Substitutions in a minibinder against a bleomycin resistance protein

Target, a bleomycin resistance protein from Alphaproteobacteria: MMGREMAKPVIEDAVAIVPVRHITRTMDFYADVLGFERRSVSEDNSFAIAVHGPAAIHFVSCDDDEALGATANNISIYLWVREVDELFGSLKPKLDMLPEGRVRPPFDQPYGMWEFHVKDPDGCLLFFGENCTED

Starting binder, 94 residues: SVREKIAKALEEAIEELLKEGKILKVNGINASQLRLEKGEYQGIGILAVIIKDEDGKELEAKNPFKIVVDKDGNVKVQVNPYAYDKDNKLVKLR

Predicted starting complex, target first:
């Protein structure tokens, strides 16, 4: 409290907050299909946090169809991954159970990333990527 | 200064895409934080855009791009000639 010098303010991190229709459905998907941990769920199911290592995504409950549609179309999350092939391989048994069009398996992006894509239950497109290893 | 160079490079890349008619409008930008990769800071951004399909109809799409800041502070925006529609279908920018 009585420190000699006050630390300069700094923004240390940023976290996505994503509107979703059903908190439980979303958390089940991120945990059981994508391998995230359930960090917290509010008592009224209005808010939840999923984590994977240092990465976190926050979810808020939303019941407005128009807002959910617009938000899903305009929100995407890029997840930087170490060892994309191993991650994808570990998730593949569950990903293969998803409807057609929900998963794009690993491929080369023109900007030099090795990526796979997953669409979550509310339509948010997740990008999982790492720099290509051929350097 | 590097932040200003990044903003300028991104604005120029978007302006070029608009000028060429490859995108009609930008509705938003989502970006990862920059991270150090082999002595360069790199980040991925995703533009939420309105584009035209091959029939001339407007559609919403997502166009990912890469930002690279080299060791000397030079900024490069690596645009993607493709976008992804709301069904995750690949669409070439026209």
């Amino acid at each position: 409290m009585m420190g000699r010098e006050m630390a300069k303010p700094v923004i240390e991190d940023a976290v996505a907050i994503v509107p979703v229709r059903h908190i439980t459905r979303t958390m089940d998907f991120y945990a059981d299909v994508l391998g995230f941990e359930r960090r917290s769920v509010s008592e009224d199911n209005s808010f939840a946090i999923a984590v994977h290592g240092p990465a976190a995504i926050h979810f808020v409950s939303c019941d407005d169809d128009e807002a959910l549609g617009a938000t899903a179309n305009n929100i995407s999350i890029y997840l930087w991954v170490r060892e994309v092939d191993e991650l994808f391989g570990s998730l593949k048994p569950k990903l293969d159970m998803l409807p057609e069009g929900r998963v794009r398996p690993p491929f080369d992006q023109p900007y030099g990333m090795w990526e796979f894509h997953v669409k979550d239950p509310d339509g948010c497109l997740l990008f999982f990527g790492e720099n290509c290893t051929e350097d | 200064s590097v932040r200003e160079k990044i903003a300028k490079a991104l604005e120029e890349a978007i302006e070029e895409l608009l000028k060429e008619g490859k995108i009609l409008k930008v509705n938003g930008i989502n970006a990862s934080q920059l991270r150090l990769e082999k002595g360069e800071y790199q980040g991925i951004g995703i533009l939420a855009v309105i584009i035209k399909d091959e029939d001339g109809k407007e559609l919403e799409a997502k166009n990912p791009f890469k930002i690279v800041v080299d060791k000397d502070g030079n900024v490069k925006v690596q645009v993607n000639p493709y976008a992804y529609d709301k069904d995750n279908k690949l669409v070439k920018l026209r």

The site is mostly strand surface. Binder Ile44, Ile46 and Pro64 cover an aromatic patch formed by target Tyr78, Trp80, Tyr111 and Phe127. Around it, binder Glu60 and Lys62 meet the target stretch from Ala72 to Ser76, and binder Tyr84 lies against target Arg104, Phe107 and His117. All structures and outcomes here are computed predictions, with nothing measured at the bench.

Mutant 1. Changing binder Gly43 to Ser is predicted to impair binding. The glycine, in strand 3, only grazes target Trp80, and the mutant has no reliable bound arrangement. There may be little room for a side chain, but the contacts do not establish this.

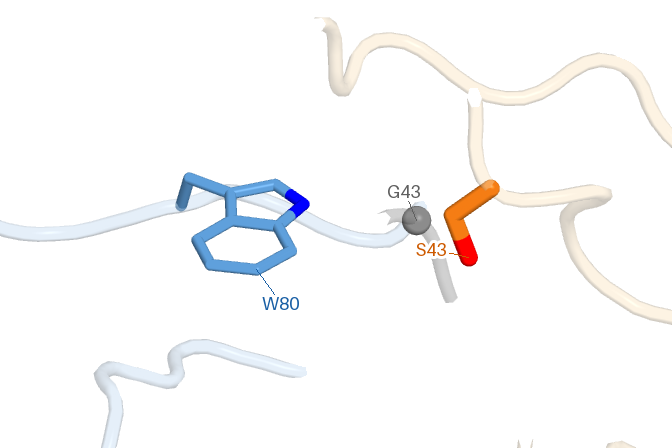
Gly43 to Ser, overlaid on the earlier pose near target Trp80, with the old residue gray, the new one orange and the target blue. In every panel, a dashed line is a polar contact in that particular model; a bond that most other predictions lack is treated as absent in the text.

Mutant 2. Binder Lys38 to Tyr gives a poorer predicted binder than the starting sequence, which remains the working design. This loop lysine has no persistent target contact and the mutant cannot be placed with confidence, so the contacts leave the loss unexplained.

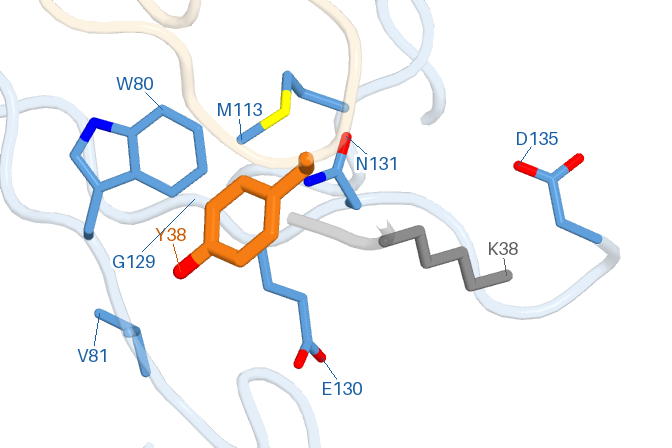
Lys38 to Tyr, overlaid on the earlier pose, with target Trp80, Met113, Asn131 and Asp135.

Mutant 3. Together, binder Glu60 to Ser and Lys62 to Ser are predicted to impair binding. From strand 4, Glu60 hydrogen-bonds to target Asn73, while Lys62 bonds to target Ser76 and the backbone of Ala72 and Ile75. The mutant's placement is uncertain. Serines are probably too short to reach these partners, though neither substitution can be blamed alone.

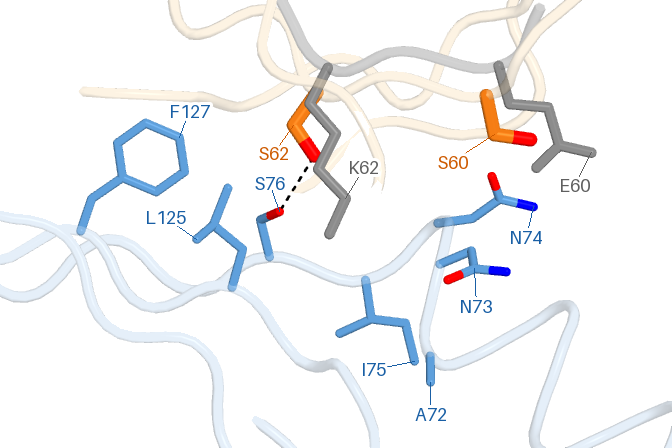
Glu60 to Ser and Lys62 to Ser, with target Ala72 through Ser76.

Mutant 4. Binder Glu37 to His with Phe65 to Trp makes a poorer predicted binder. Glu37, in strand 2, rests on target Trp80 and hydrogen-bonds to target Asn131, whereas Phe65, in strand 4, just brushes target Tyr111. No dependable complex emerges, and either a lost polar contact or added bulk could be responsible.

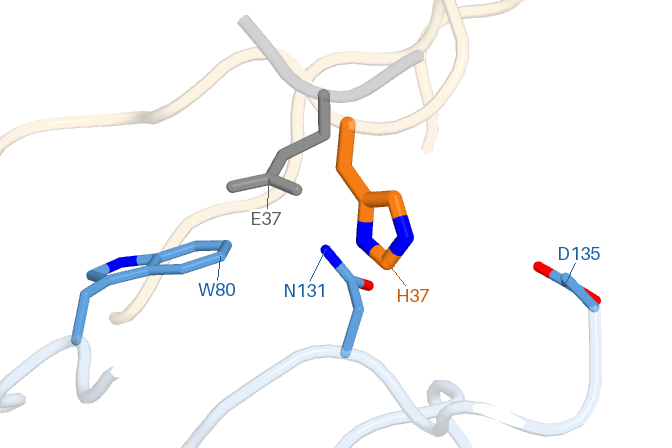
Glu37 to His, overlaid on the earlier pose, with target Trp80, Asn131 and Asp135.

Mutant 5. Binder Glu60 to Gln with Lys62 to Arg is predicted to improve binding. Gln60 preserves the hydrogen bond to target Asn73. Arg62 keeps the lysine's contacts and also bonds to the backbone of target Gly123, plausibly because its broad guanidinium group can bridge more carbonyls. Both substitutions enter the working design.

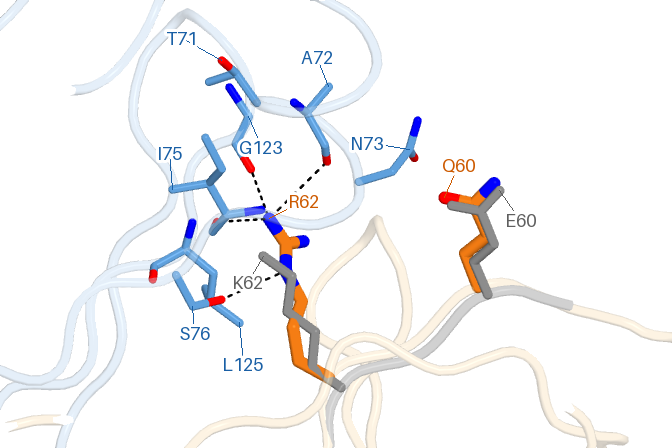
Glu60 to Gln and Lys62 to Arg, with target Ala72, Asn73, Ile75 and Gly123.

Mutant 6. On the new working design, binder Lys38 to Tyr is predicted to impair binding severely. The lysine now forms a salt bridge with target Asp135, which a neutral tyrosine cannot replace, and the mutant finds no convincing pose. Charge may contribute, but cannot be the whole explanation, since mutant 2 has no such bridge to lose.

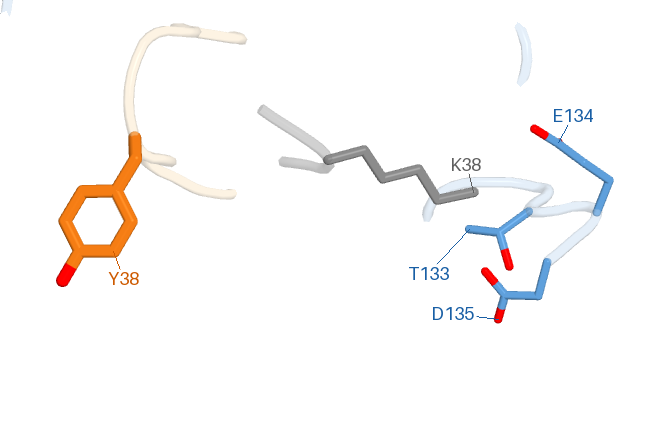
Lys38 to Tyr, overlaid on the earlier pose, with target Thr133, Glu134 and Asp135.

Mutant 7. Binder Asn88 to Leu yields a better predicted binder. This strand 7 residue gives up a hydrogen bond to target His117 but retains its backbone bond to target Arg104 and its contact with target Leu125. Leucine also nestles against target Gly101 through Arg104, His117 and Lys119, suggesting that nonpolar packing is worth more here than the polar bond. Leu88 is carried forward.

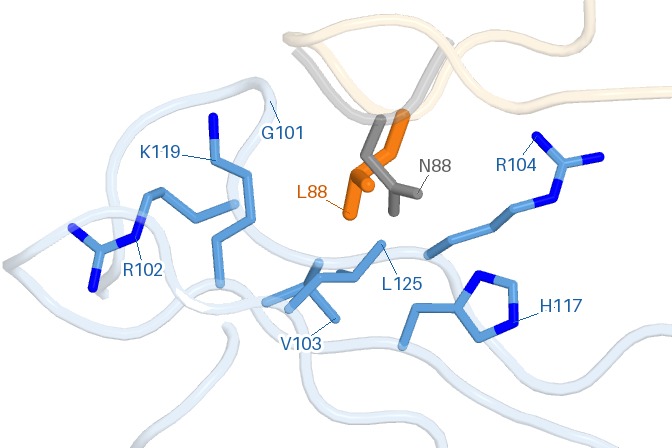
Asn88 to Leu, with target Gly101 through Arg104, His117, Lys119 and Leu125.

Mutant 8. Changing binder Arg62 to Trp produces a much poorer predicted binder. Tryptophan still leans on target Asn73 and Leu125, but the hydrogen bonds to target Ser76 and the backbone of Asn73, Ile75 and Gly123 disappear. The position appears to need a flexible hydrogen-bond donor more than bulk.

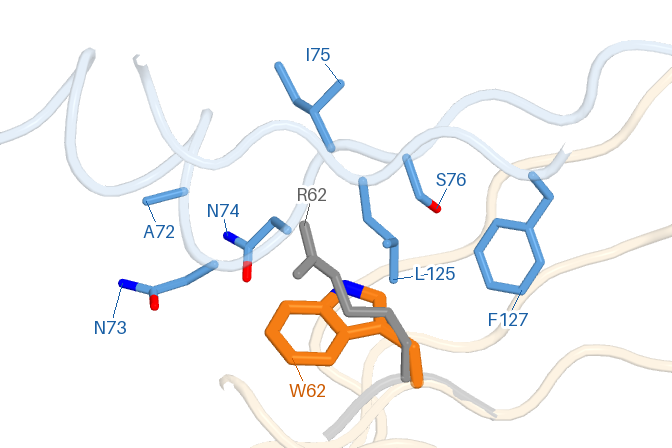
Arg62 to Trp, with target Asn73, Ile75, Ser76 and Leu125.

Mutant 9. Binder Lys86 to Glu with Asp87 to Val is predicted to impair binding greatly. In this loop, the backbone of Lys86 bonds to target Lys119, and Asp87 scarcely reaches target Gly101. The mutant cannot be positioned reliably. The charge reversal might be unfavorable, or branched valine might distort the turn.

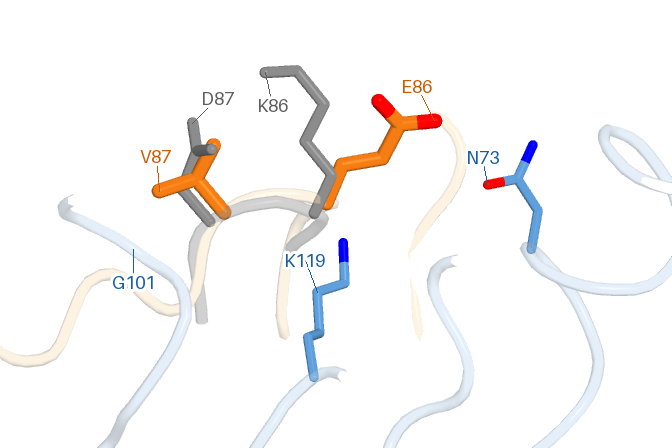
Lys86 to Glu and Asp87 to Val, with target Asn73, Gly101 and Lys119.

Mutant 10. Pairing binder Arg35 to Lys with Asp87 to Val gives a far poorer predicted binder. Arg35, in strand 2, lies against target Trp80, a ring that may suit flat guanidinium better than an amine. The mutant's binding mode is unresolved. Val87 is shared with mutant 9, which makes it a suspect, but it is never tested alone.

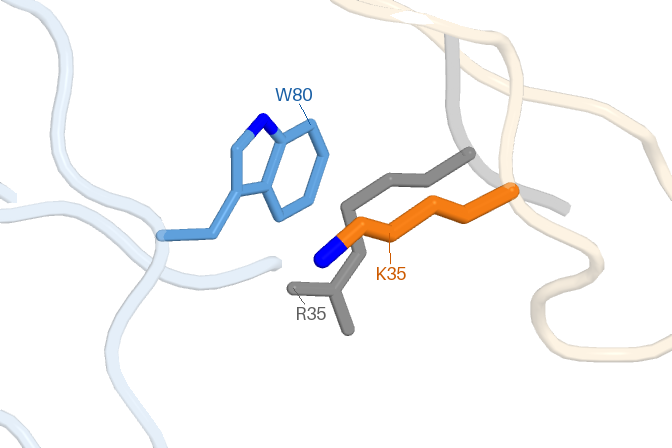
Arg35 to Lys, with target Trp80.

Mutant 11. Binder Leu90 to Glu is predicted to improve binding. The leucine, in strand 7, makes only glancing contact with target Arg104, whereas glutamate forms a salt bridge with it. Complementary charge is the likely benefit, and Glu90 joins the working design.

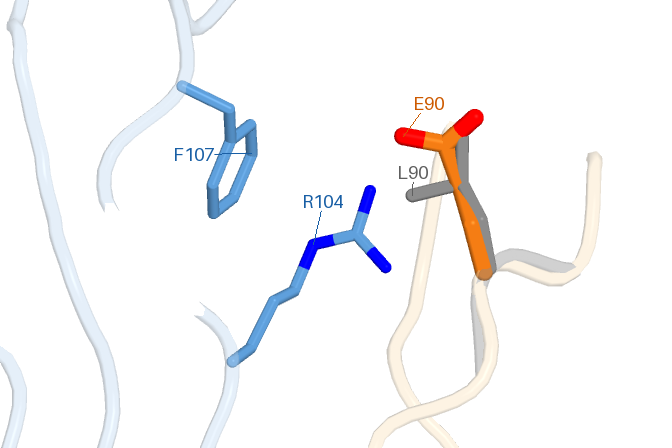
Leu90 to Glu, with target Arg104 and Phe107.

Mutant 12. Returning binder Arg62 to Lys makes a poorer predicted binder. Lysine bonds to target Ser76 and the Ile75 backbone, but lacks arginine's bonds to the target backbone at Ala72, Asn73 and Gly123. Because binder Gln60 stays in place, this isolates a preference for arginine and suggests that it contributes to the gain in mutant 5.

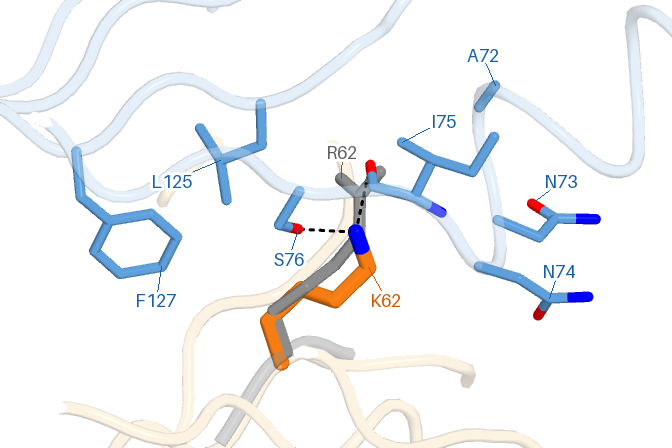
Arg62 to Lys, with target Ala72 through Ser76 and Leu125.

Mutant 13. Binder Ile46 to Tyr and Tyr84 to Phe are jointly predicted to impair binding sharply. Ile46, in strand 3, sits against target Ser76, Tyr78 and Phe127, and Tyr84, in strand 6, hydrogen-bonds to target Gln109. With no trustworthy model of the mutant complex, crowding at position 46 and loss of the hydroxyl at 84 both remain possible causes.

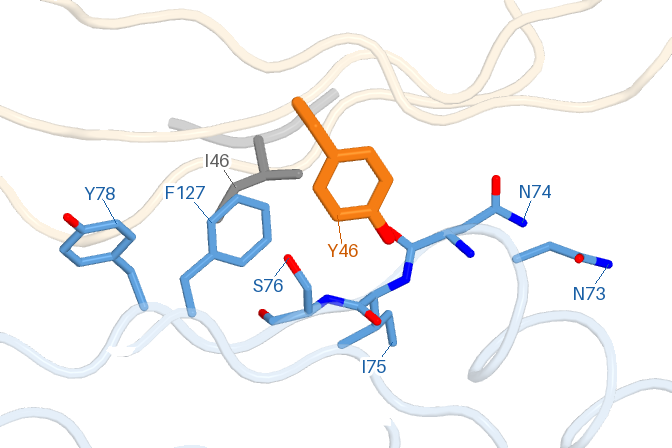
Ile46 to Tyr, with target Ser76, Tyr78 and Phe127.

Mutant 14. Binder Ile46 to Asn is a much poorer predicted binder. Asparagine gains a hydrogen bond to target Ser76 but loses touch with target Tyr78, and binder Ser32 no longer bonds to target Trp80. A new polar bond apparently cannot make up for a well-fitted hydrophobic side chain on this aromatic patch.

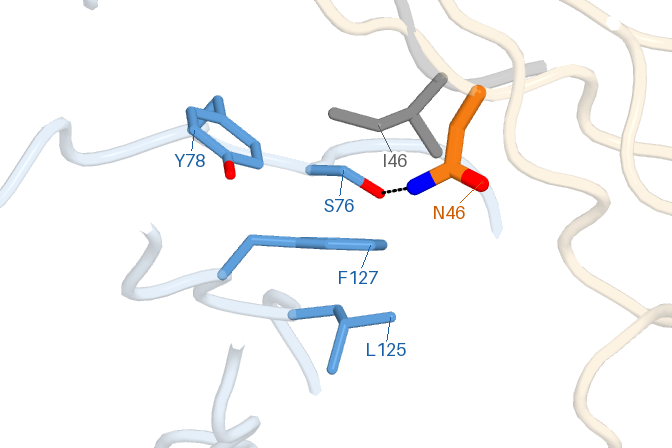
Ile46 to Asn, with target Ser76, Tyr78, Leu125 and Phe127.

Mutant 15. Combining binder Gly28 to Gln with Asp87 to Asn is predicted to improve binding. Gln28 reaches from strand 1 to target Asn74, where glycine has no lasting contact. Asn87 only skims target Gly101 and Lys119. Nearby, binder Leu88 gains target Val118 while losing target Gly101, Lys119 and its backbone bond to Arg104. The credit cannot be divided, and both substitutions are kept.

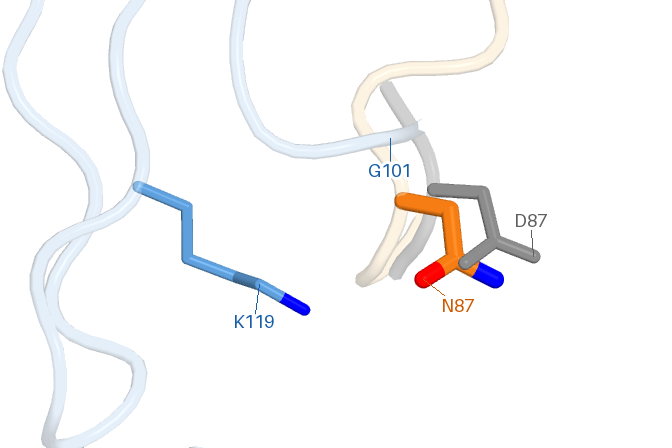
Asp87 to Asn, with target Gly101 and Lys119.

Mutant 16. Binder Tyr84 to Phe with Leu88 to Phe results in a far poorer predicted binder. Phe84 loses the hydrogen bond to target Gln109, Phe88 leaves target Arg102 and Val103, and both rings trade target Arg104 for Phe127. Binder Pro64 loses that same Phe127, and binder Arg62 its bond to target Gly123. The pair seems to disturb neighboring contacts, though neither substitution is isolated.

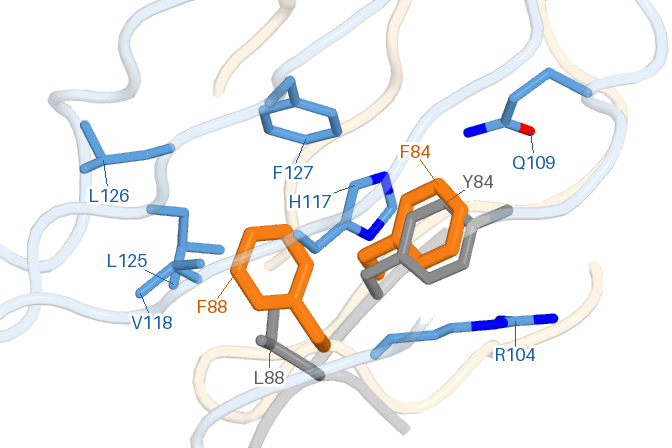
Tyr84 to Phe and Leu88 to Phe, with target Arg104, Gln109, His117 and Phe127.

Mutant 17. Binder Lys38 to Ala with Asn80 to Met is predicted to impair binding. In the working design, Lys38 touches target Asn131, bonds to the target Cys132 backbone and forms a salt bridge with target Glu134. Alanine keeps none of this. In another binder loop, Met80 retains target Tyr111 but loses target Pro110 and the hydrogen bond to Gln109. Either set of losses could explain the result.

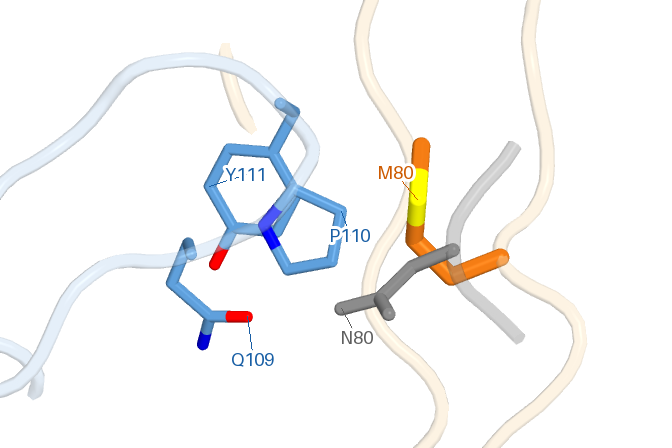
Asn80 to Met, with target Gln109, Pro110 and Tyr111.

The best design overall is mutant 15, a far better predicted binder than the start, with a confidently modelled interface. It carries Gly28 to Gln, Glu60 to Gln, Lys62 to Arg, Asp87 to Asn, Asn88 to Leu and Leu90 to Glu.

Final binder: SVREKIAKALEEAIEELLKEGKILKVNQINASQLRLEKGEYQGIGILAVIIKDEDGKELQARNPFKIVVDKDGNVKVQVNPYAYDKNLKEVKLR

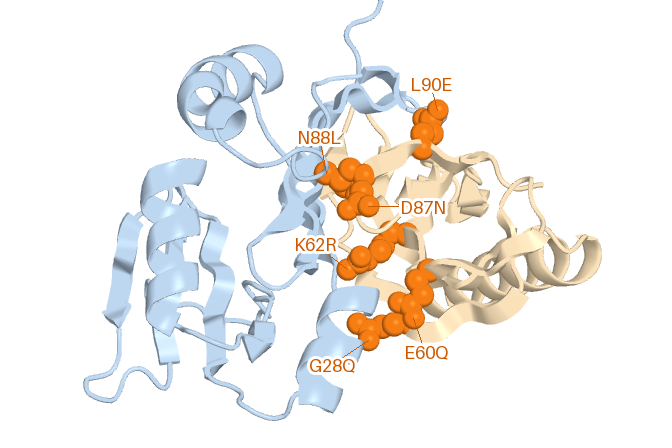
The final complex, with the target pale blue, the binder pale orange and side chains that differ from the start as orange spheres.

The predictions favor a hydrophobic center with well-matched polar groups around it. Binder Ile44, Ile46 and Pro64 cover the target's aromatic patch, although only position 46 is tested, and binder Leu88 supplies aliphatic packing by target His117 and Leu125. Binder position 62 prefers arginine, which bonds to exposed target backbone, and position 90 prefers glutamate opposite target Arg104. Lysine is best kept at binder position 38, near the target's acidic tail. Support for binder Tyr84 and Asn80, which bond to target Gln109, and for binder Gln28, Gln60 and Asn87 comes only from paired substitutions.

On the binder, the predictions disfavor polar asparagine at 46, tryptophan or lysine in place of Arg62, tyrosine at 38 and serine at 43. Less certainly, because they appear only in pairs, valine at 87, tyrosine at 46 and phenylalanine at 84 or 88 are also disfavored.